# Substitutions in a nanobody against an Acinetobacter CdiI immunity protein

The target is a CdiI family contact-dependent growth inhibition immunity protein from Acinetobacter.

Target sequence: MKHVNVYFNSQYIEVTSWNDGGCWLLNLDFEPIKLSTNVKNKILGESIQIALNAGKNIPPENVKNILFSPELDSLMTERDKKLMAEFGYKSKKALFKHMRKVSITYINDTYKISPSHQDGLDYSFTGLSKADEIILPNDATDEELGQAVRLAYEKCTSIY

Starting nanobody, numbered sequentially along the chain: EVQLVESGGGLVQPGRSLTLSCAASGFTLSSTSVGWYRQAPGKQRELVAAIVLGDIYYADSVKGRFTISRDNAKNSIYLQMNSLRPEDTALYYCAAARSDNLRRYWGQGTQVTVSS

Folding the sequences together gives this model.
């Protein structure tokens, strides 16, 4: 399986790649793609395809070393600081308050596009119902993929 | 609100036992990877025990003495610590890694002190 998370925020869209270890693990070898919030659907879909193709399989014996690595929290803190400085967020609360996450999983020769529910700050998201997911065939165009992701974005919810 | 709360720490003599508990609220632990960390004064935080996708890991320094478990009905994880040694003295944190999230969730920590 291949997996991407797209983080929508007030000043940017960020496309991240994830590795399959039996759970989703952030691909630290992939530089997240930063896009403007008004990027065309074709470019958004193209960026998602690049990030999907970058995903790797992680041997089960290595998962705990990645998932519970003490370095990961430091890396994410530095990443947040860079996003805040680059895009003008004045606090961590401001960075997270309006953030939405859309997930894209390529599984069984289909794209599954899933909106999320934000249940806390600091990248805290959980899934919504299966009825909110959008399914696309394996021959979906970049334009169609970008469009579906924006439709899923509109379905995202938050406690804020 | 998502929250992890540890309890069960304290002062104990070497060779004795303690059980640490960590209760989760605002999310369900049954679908997460979970772990216990500790941080001794002047040292980096280290992973002590974890449940990852049903597989259990222990640090070499605690193997055979510590046991991690999860009680899904109580939405809690536990660390049974037997044959405690002075080098086990640390602040113990529980952590949960929800699938498809960038950050782990952390408790505030519970102090374990092993001394005569």
């Amino acid at each position: 399986m291949k997996h991407v998370n797209v983080y929508f925020n007030s000043q940017y869209i960020e496309v991240t790649s994830w590795n399959d270890g039996g759970c989703w693990l952030l691909n630290l070898d992939f530089e997240p793609i930063k896009l403007s919030t008004n990027v065309k659907n074709k470019i958004l879909g193209e960026s998602i395809q690049i990030a999907l193709n970058a995903g790797k399989n992680i041997p089960p014996e290595n998962v705990k070393n990645i998932l519970f690595s003490p370095e990961l929290d430091s890396l994410m803190t530095e990443r947040d600081k860079k996003l805040m400085a680059e895009f003008g967020y004045k606090s961590k609360k401001a960075l997270f308050k309006h953030m939405r996450k859309v997930s894209i999983t390529y599984i069984n020769d289909t794209y599954k596009i899933s909106p999320s529910h934000q249940d806390g700050l600091d990248y805290s998201f959980t899934g919504l119902s299966k009825a909110d997911e959008i399914i696309l065939p394996n021959d979906a165009t970049d334009e169609e993929l970008g469009q579906a992701v924006r439709l899923a974005y509109e379905k995202c919810t938050s406690i804020y | 609100e998502v929250q992890l709360v540890e309890s069960g720490g304290g002062l104990v003599q070497p060779g004795r036992s303690l059980t640490l508990s960590c209760a989760a609220s605002g999310f369900t632990l049954s679908s997460t990877s979970v772990g216990w960390y500790r941080q001794a004064p002047g040292k980096q935080r280290e992973l002590v025990a974890a449940i990852v996708l049903g597989d259990i890991y222990y640090a070499d320094s605690v193997k055979g003495r510590f046991t991690i478990s999860r009680d899904n009905a109580k939405n809690s994880i536990y660390l049974q610590m037997n044959s405690l040694r002075p080098e086990d003295t640390a602040l113990y944190y529980c952590a949960a890694a929800r699938s498809d999230n960038l950050r782990r969730y952390w408790g505030q920590g519970t102090q374990v002190t092993v001394s005569s």

All structures and binding effects here are computational predictions, not measurements.

## Candidate 1: R104V

Arg104, in the binder's CDR3 loop, forms a salt bridge with target Asp73, hydrogen-bonds to the backbone of Phe68 and Ser69, and rests against Phe68. Replacing it with valine gives a poorer predicted binder.

Valine still touches target Phe68, but its side chain cannot make polar bonds. Binder Tyr37 also loses its hydrogen bond to the Phe68 backbone. Hydrophobic contact alone is probably not enough here, and the starting design remains the current lead.

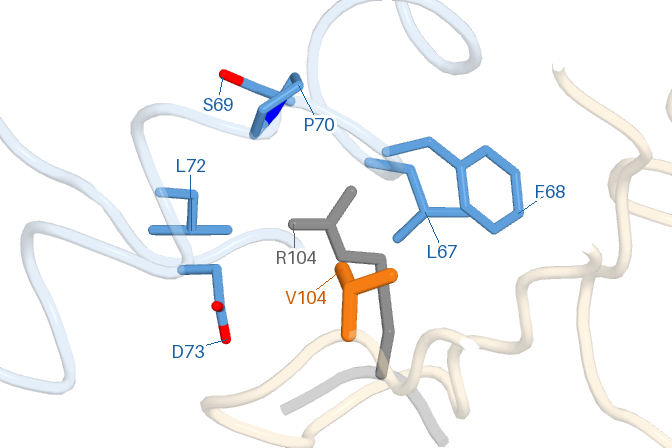
R104V beside target Phe68, Ser69 and Asp73, with the old side chain gray, the new one orange and target residues blue. Only one of the repeated predictions is pictured each time, with dashes for its possible hydrogen bonds; the discussion ignores those that don't recur across predictions.

## Candidate 2: R103K

Binder Arg103 forms salt bridges with target Asp80 and Asp122 and touches Met76, although it lies near the positive charge of Lys92. The substitution to lysine is predicted to impair binding and is dropped.

Lysine keeps the bridge to target Asp122 and lies along Tyr123 and Ser124, but lets go of Asp80 and Met76. Charge alone seems insufficient: arginine's broad guanidinium group can likely span acidic residues that lysine's compact amino group cannot.

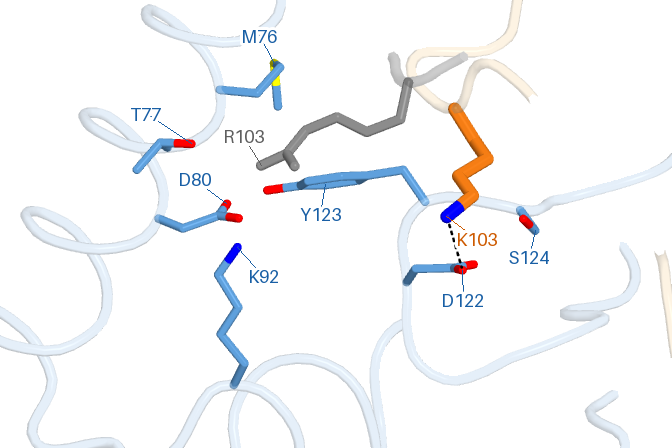
R103K among target Met76, Asp80, Lys92 and Asp122.

## Candidate 3: D100P

Asp100 in CDR3 hydrogen-bonds to target His3, Asn5 and Ser103 and touches His3 and Trp24. It also holds target Lys101 through a salt bridge and a backbone hydrogen bond. With proline here, the candidate is a far poorer predicted binder, and the current lead stands.

The modelled placement is too uncertain to give new contacts. Proline lacks a backbone NH and restricts backbone rotation, so it may distort the loop.

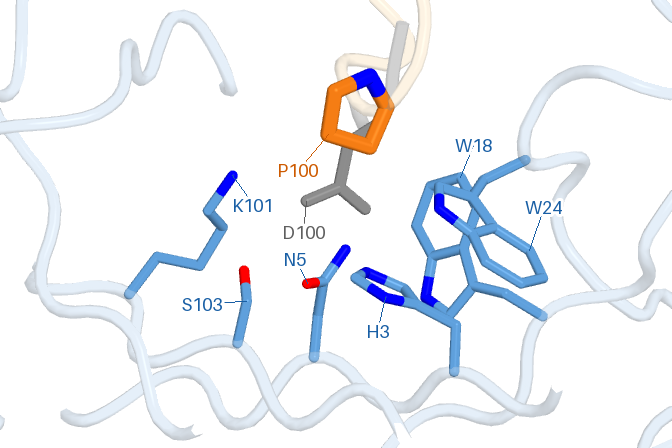
D100P near target His3, Asn5, Trp24 and Lys101.

## Candidate 4: S33P + D100S

Ser33 in CDR1, which touches target Phe68, becomes proline. Binder Asp100, with its polar network around target His3 and Lys101, becomes serine. Together the substitutions are predicted to improve binding, and this candidate becomes the current lead.

Pro33 contacts target Leu67 as well as Phe68, and Ser100 hydrogen-bonds to the backbone of target Trp24. Nearby, binder Ser99 gains a bond to the backbone of target Tyr123, while binder Asn101 switches backbone partners from target Phe125 to Leu26.

The aspartate's network is evidently dispensable in this setting. The gain may come from added nonpolar contact at position 33 or from the rearranged CDR3 bonds, but neither substitution is tested alone.

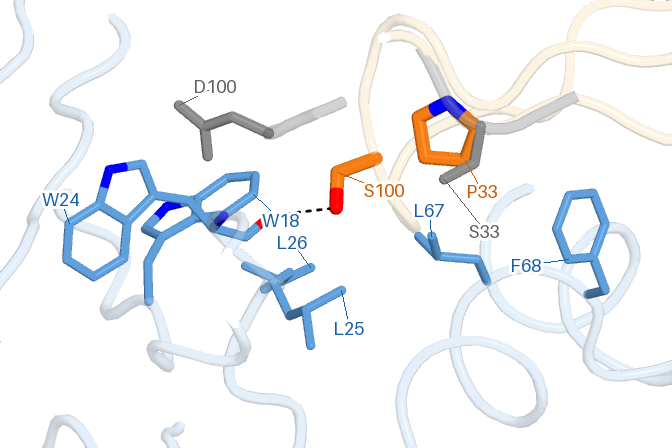
S33P + D100S, with the old binder overlaid on the new placement, near target Trp24, Leu26, Leu67 and Phe68.

## Candidate 5: L53I + N101M

Leu53 in CDR2 lies against target Gly22 and Cys23. Asn101 in CDR3 sits among target Leu25, Leu26, Ile66 and Leu72, bonded to the Leu26 backbone. Changing them to isoleucine and methionine is predicted to impair binding severely, so neither is kept.

Ile53 has the same partners as before. Met101 keeps the nonpolar contacts and adds target Leu28, but loses the hydrogen bond. Binder Leu102 also leaves target Leu26, and binder Tyr105 loses a bond to the backbone of target Asp122. Losing asparagine's polar anchor is a plausible cause, though L53I may contribute.

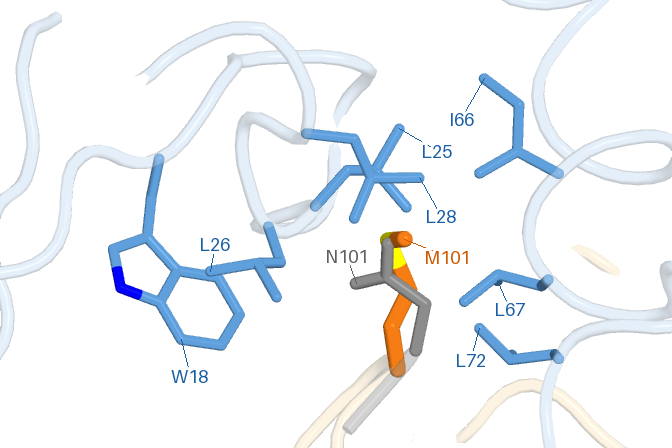
N101M among target Leu25, Leu26, Leu28, Ile66 and Leu72.

## Candidate 6: N101G + R104L

Binder Asn101, bonded to the target Leu26 backbone, becomes glycine. Leucine replaces binder Arg104, which in the current lead pairs with target Asp73, bonds to the Ser69 backbone and touches Leu72. The result is a poorer predicted binder and is set aside.

Gly101 only grazes target Leu67 and Leu72. Leu104 lies against target Phe68 and Asp73, bonding to the latter through its own backbone. Binder Ala95 and Ala97 gain contact with Phe68, while binder Arg98 and Ser100 lose polar links. Both substitutions remove hydrogen-bonding side chains, and the new packing apparently does not compensate.

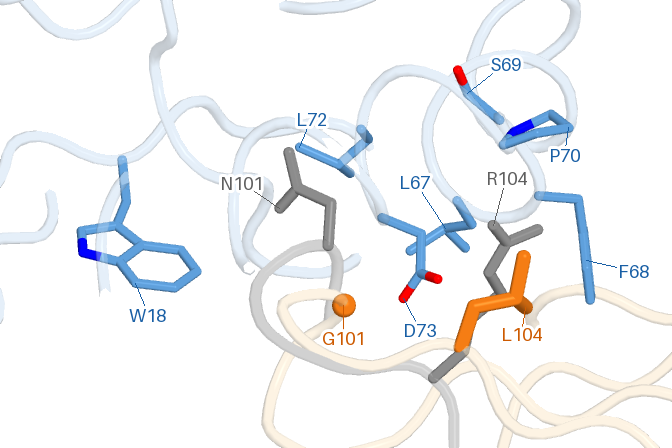
N101G + R104L near target Leu67, Phe68, Leu72 and Asp73.

## Candidate 7: N101T

This time binder Asn101 changes alone, to threonine, at its site beside target Leu25, Leu26, Ile66 and Leu72. The candidate is a much poorer predicted binder, leaving the current lead in place.

The nanobody shifts, and Thr101 rests on target Tyr123 with no hydrogen bond. Binder Arg98 loses its salt bridge to target Asp119, and binder Ser99 and Ser100 lose their bonds to the target backbone. Although polar, threonine is shorter than asparagine and branches near the backbone, so it may be unable to reach a bonding partner.

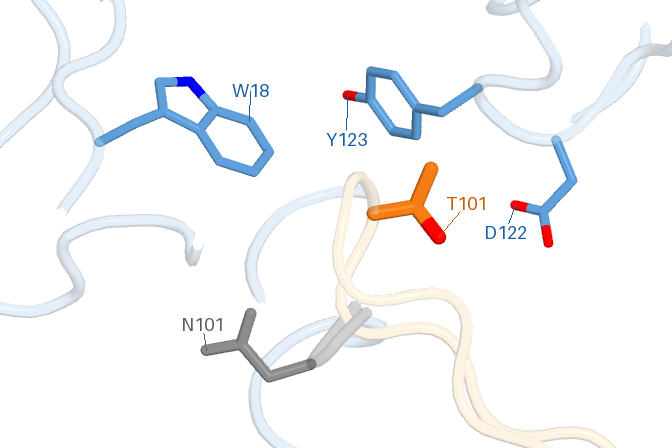
N101T, with the old binder overlaid on the new placement, near target Trp18, Asp122 and Tyr123.

## Candidate 8: L102M

Leu102 in CDR3 nestles against target Trp18, Leu26 and Tyr123. Methionine here makes a better predicted binder, and L102M joins S33P + D100S in the current lead.

Met102 contacts target Trp18, Leu25, Leu26 and Met76. Its longer, flexible chain probably fits this hydrophobic pocket more closely. The nanobody shifts, bringing binder Leu47, Ala97 and Ser99 against target Lys64, Phe68 and Cys23, respectively.

Binder Arg98, Ser99 and Ser100 lose the same polar links as in candidate 7, so those losses alone are unlikely to explain that earlier outcome.

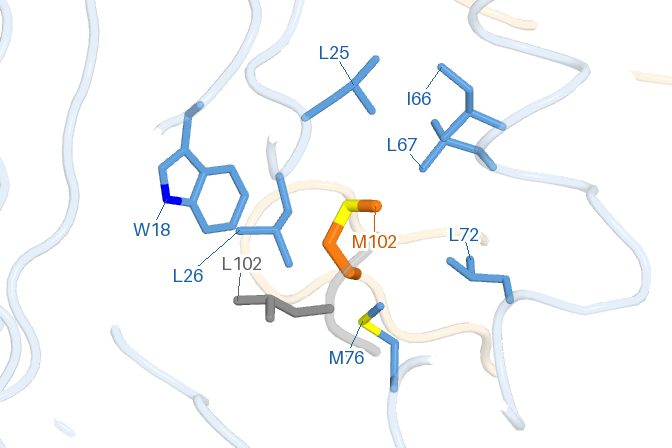
L102M among target Trp18, Leu25, Leu26 and Met76.

## Candidate 9: P33V + R104Q

Binder Pro33 touches target Leu67 and Phe68. Binder Arg104 now bonds to the backbone of target Phe68 and Ser69, touches Leu72 and pairs with Asp73. Substituting valine and glutamine, respectively, is predicted to improve binding, and both pass into the current lead.

Val33 keeps proline's partners. Gln104 gives up the salt bridge but hydrogen-bonds to the backbone of target Leu67 and Ser69. Around target Phe68, binder Ala95 and Trp106 gain contact, Leu47 and Val52 lose it, and Tyr37 loses its hydrogen bond. Binder Tyr57 also reaches target Glu61.

Set beside valine and leucine at position 104, glutamine suggests that bonding to the target backbone matters more than charge. The gain still belongs to the pair of substitutions.

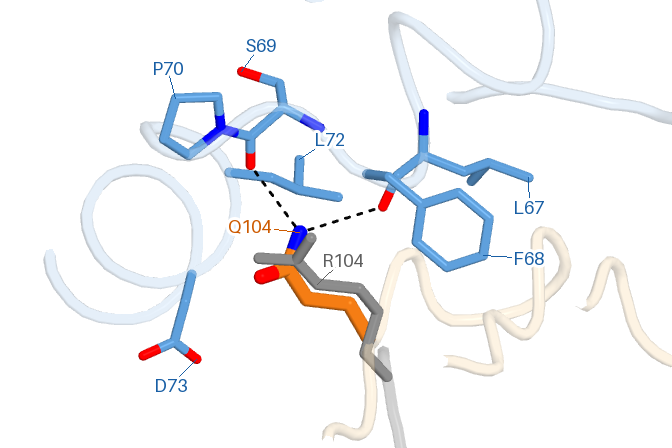
R104Q beside target Leu67, Phe68, Ser69 and Asp73.

## Candidate 10: N101T + Q104R

In the current lead, binder Asn101 bonds to the backbone of target Asp122 and touches Tyr123. It becomes threonine, while binder Gln104, bonded to target Leu67 and Ser69, reverts to arginine. The pair is predicted to impair binding greatly and is not carried forward.

Thr101 merely brushes target Trp18 and Tyr123. Arg104 lies against target Leu67 and Leu72 without recovering its former polar bonds. Given candidate 7, threonine is the likelier main cause, although the reversion may add to the loss.

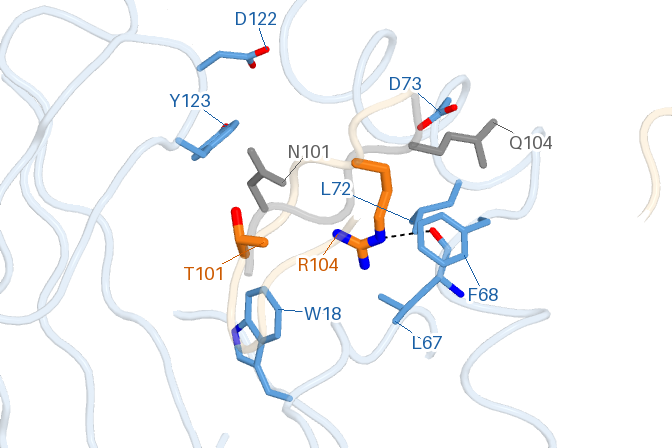
N101T + Q104R near target Trp18, Leu67, Leu72, Asp122 and Tyr123.

## Candidate 11: M102W + R103H

Binder Met102 occupies the pocket formed by target Trp18, Leu25, Leu26, Leu67 and Met76, and binder Arg103 bridges target Asp80 and Asp122. Tryptophan and histidine in their places yield a far poorer predicted binder, so the current lead is unchanged.

No reliable arrangement of the complex emerges, so contacts cannot explain the result. Tryptophan may be too bulky for the pocket, and histidine, short and mostly neutral, is an unlikely stand-in for arginine.

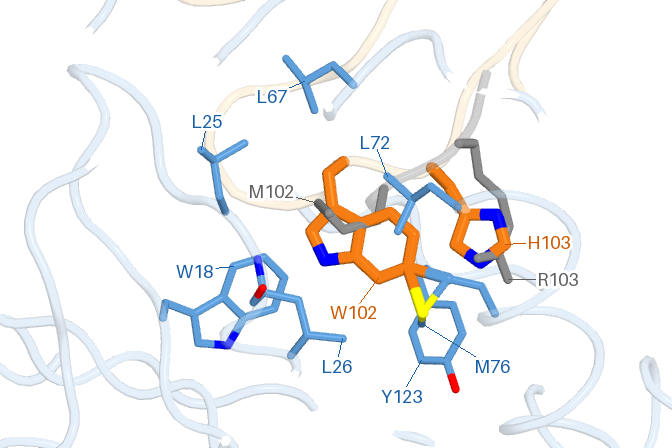
M102W + R103H near target Trp18, Leu26, Met76 and Tyr123.

## Candidate 12: N101H

Histidine replaces binder Asn101, which touches target Tyr123 and bonds to the Asp122 backbone. This substitution is predicted to impair binding sharply and is discarded.

His101 makes only glancing contact with target Asp122, Tyr123 and Ser124, and the hydrogen bond disappears. Binder Ser99 leaves target Cys23, and binder Arg103 comes near the like-charged target Lys92. Histidine can form hydrogen bonds, but its ring probably cannot reproduce the geometry of the smaller amide.

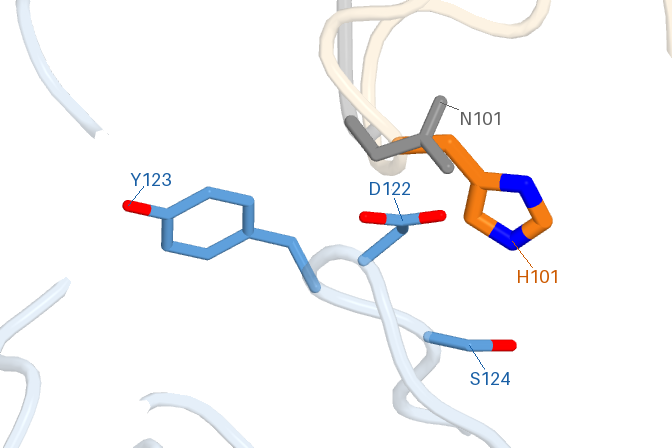
N101H beside target Asp122, Tyr123 and Ser124.

## Candidate 13: R103Y

Binder Arg103, the salt-bridge partner of target Asp80 and Asp122, becomes tyrosine. Compared with the current lead, which stays, this is a much poorer predicted binder.

The model cannot place the nanobody with any certainty, so the explanation rests on chemistry. A neutral aromatic ring offers no counter-charge to the aspartates, which may be why it costs more than lysine does in candidate 2.

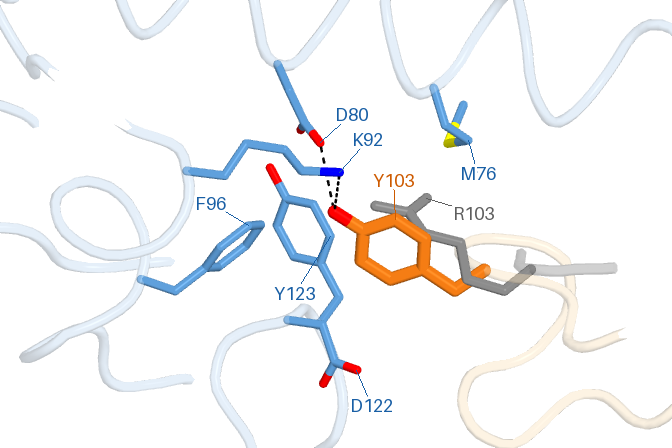
R103Y among target Asp80, Lys92, Phe96 and Asp122.

## Candidate 14: S100G + R103T

Binder Ser100, now only skimming target Trp18, becomes glycine. Binder Arg103, paired with target Asp80 and Asp122, becomes threonine. These substitutions are predicted to impair binding heavily, and neither is retained.

Gly100 lightly touches target Trp18 and Trp24. Thr103 contacts target Asp122 and bonds to the Tyr123 backbone, but the salt bridges at this position are gone, and binder Asn101 loses its hold on those same residues. Gains elsewhere, including a salt bridge from binder Arg98 to target Asp119, do not compensate. Losing arginine is the likely cause, in line with the other variants at 103, though glycine may also loosen the loop.

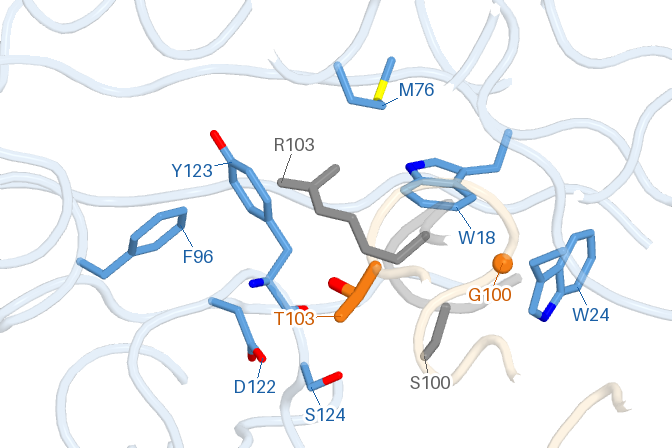
S100G + R103T near target Trp18, Trp24, Asp122 and Tyr123.

## Candidate 15: Y57A + A96F

Tyr57 in CDR2 lies against target Glu61 and Lys64, while Ala96 in CDR3 hardly reaches target Phe68. With alanine at 57 and phenylalanine at 96, the candidate is a poorer predicted binder and does not replace the current lead.

Ala57 retains only faint contact with target Lys64, and binder Phe96 remains a marginal partner for target Phe68. The pair seems to give up useful packing while adding bulk that gains none, though the effects cannot be separated.

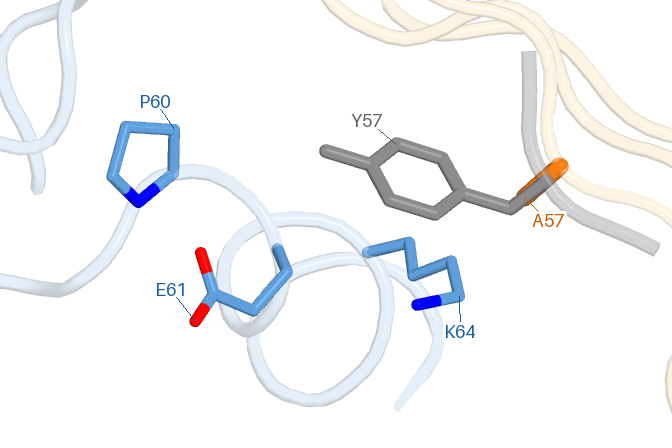
Y57A beside target Pro60, Glu61 and Lys64.

## The resulting design: S33V + D100S + L102M + R104Q

Candidate 9 is the best design overall. It is a far better predicted binder than the starting nanobody, and its interface is modelled with confidence.

Its sequence: EVQLVESGGGLVQPGRSLTLSCAASGFTLSSTVVGWYRQAPGKQRELVAAIVLGDIYYADSVKGRFTISRDNAKNSIYLQMNSLRPEDTALYYCAAARSSNMRQYWGQGTQVTVSS

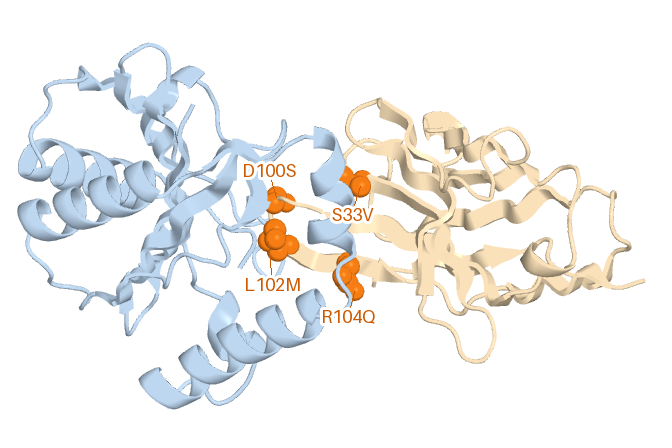
The whole final complex, with the target pale blue, the binder pale orange and the side chains that differ from the start as orange spheres.

## What this target wants from a binder

The predictions favor an interface carried by CDR3 positions 101 to 104. Position 101 prefers asparagine, whose small amide can bond to the target backbone. Position 102 suits a flexible hydrophobic chain, with methionine ahead of leucine in the pocket around target Trp18, Leu26 and Met76. Position 103 calls for arginine to span target Asp80 and Asp122. Position 104 appears to need a polar side chain that reaches the target backbone near Ser69, and neutral glutamine serves.

Around this core, the favored design covers target Leu67 and Phe68 with binder Val33 and Ala97, joined at Phe68 by Tyr37, Ala95 and Trp106. It keeps binder Tyr57 against target Glu61 and Lys64 and accepts a small serine at 100. These preferences are less certain, because they rest on modelled contacts or paired substitutions.

The predictions argue against proline at binder position 100, purely hydrophobic side chains at 104, and replacing Asn101 or Arg103, even with chemically similar residues. Tryptophan at 102, phenylalanine at 96 and alanine at 57 also warrant caution, although each appears only alongside another substitution.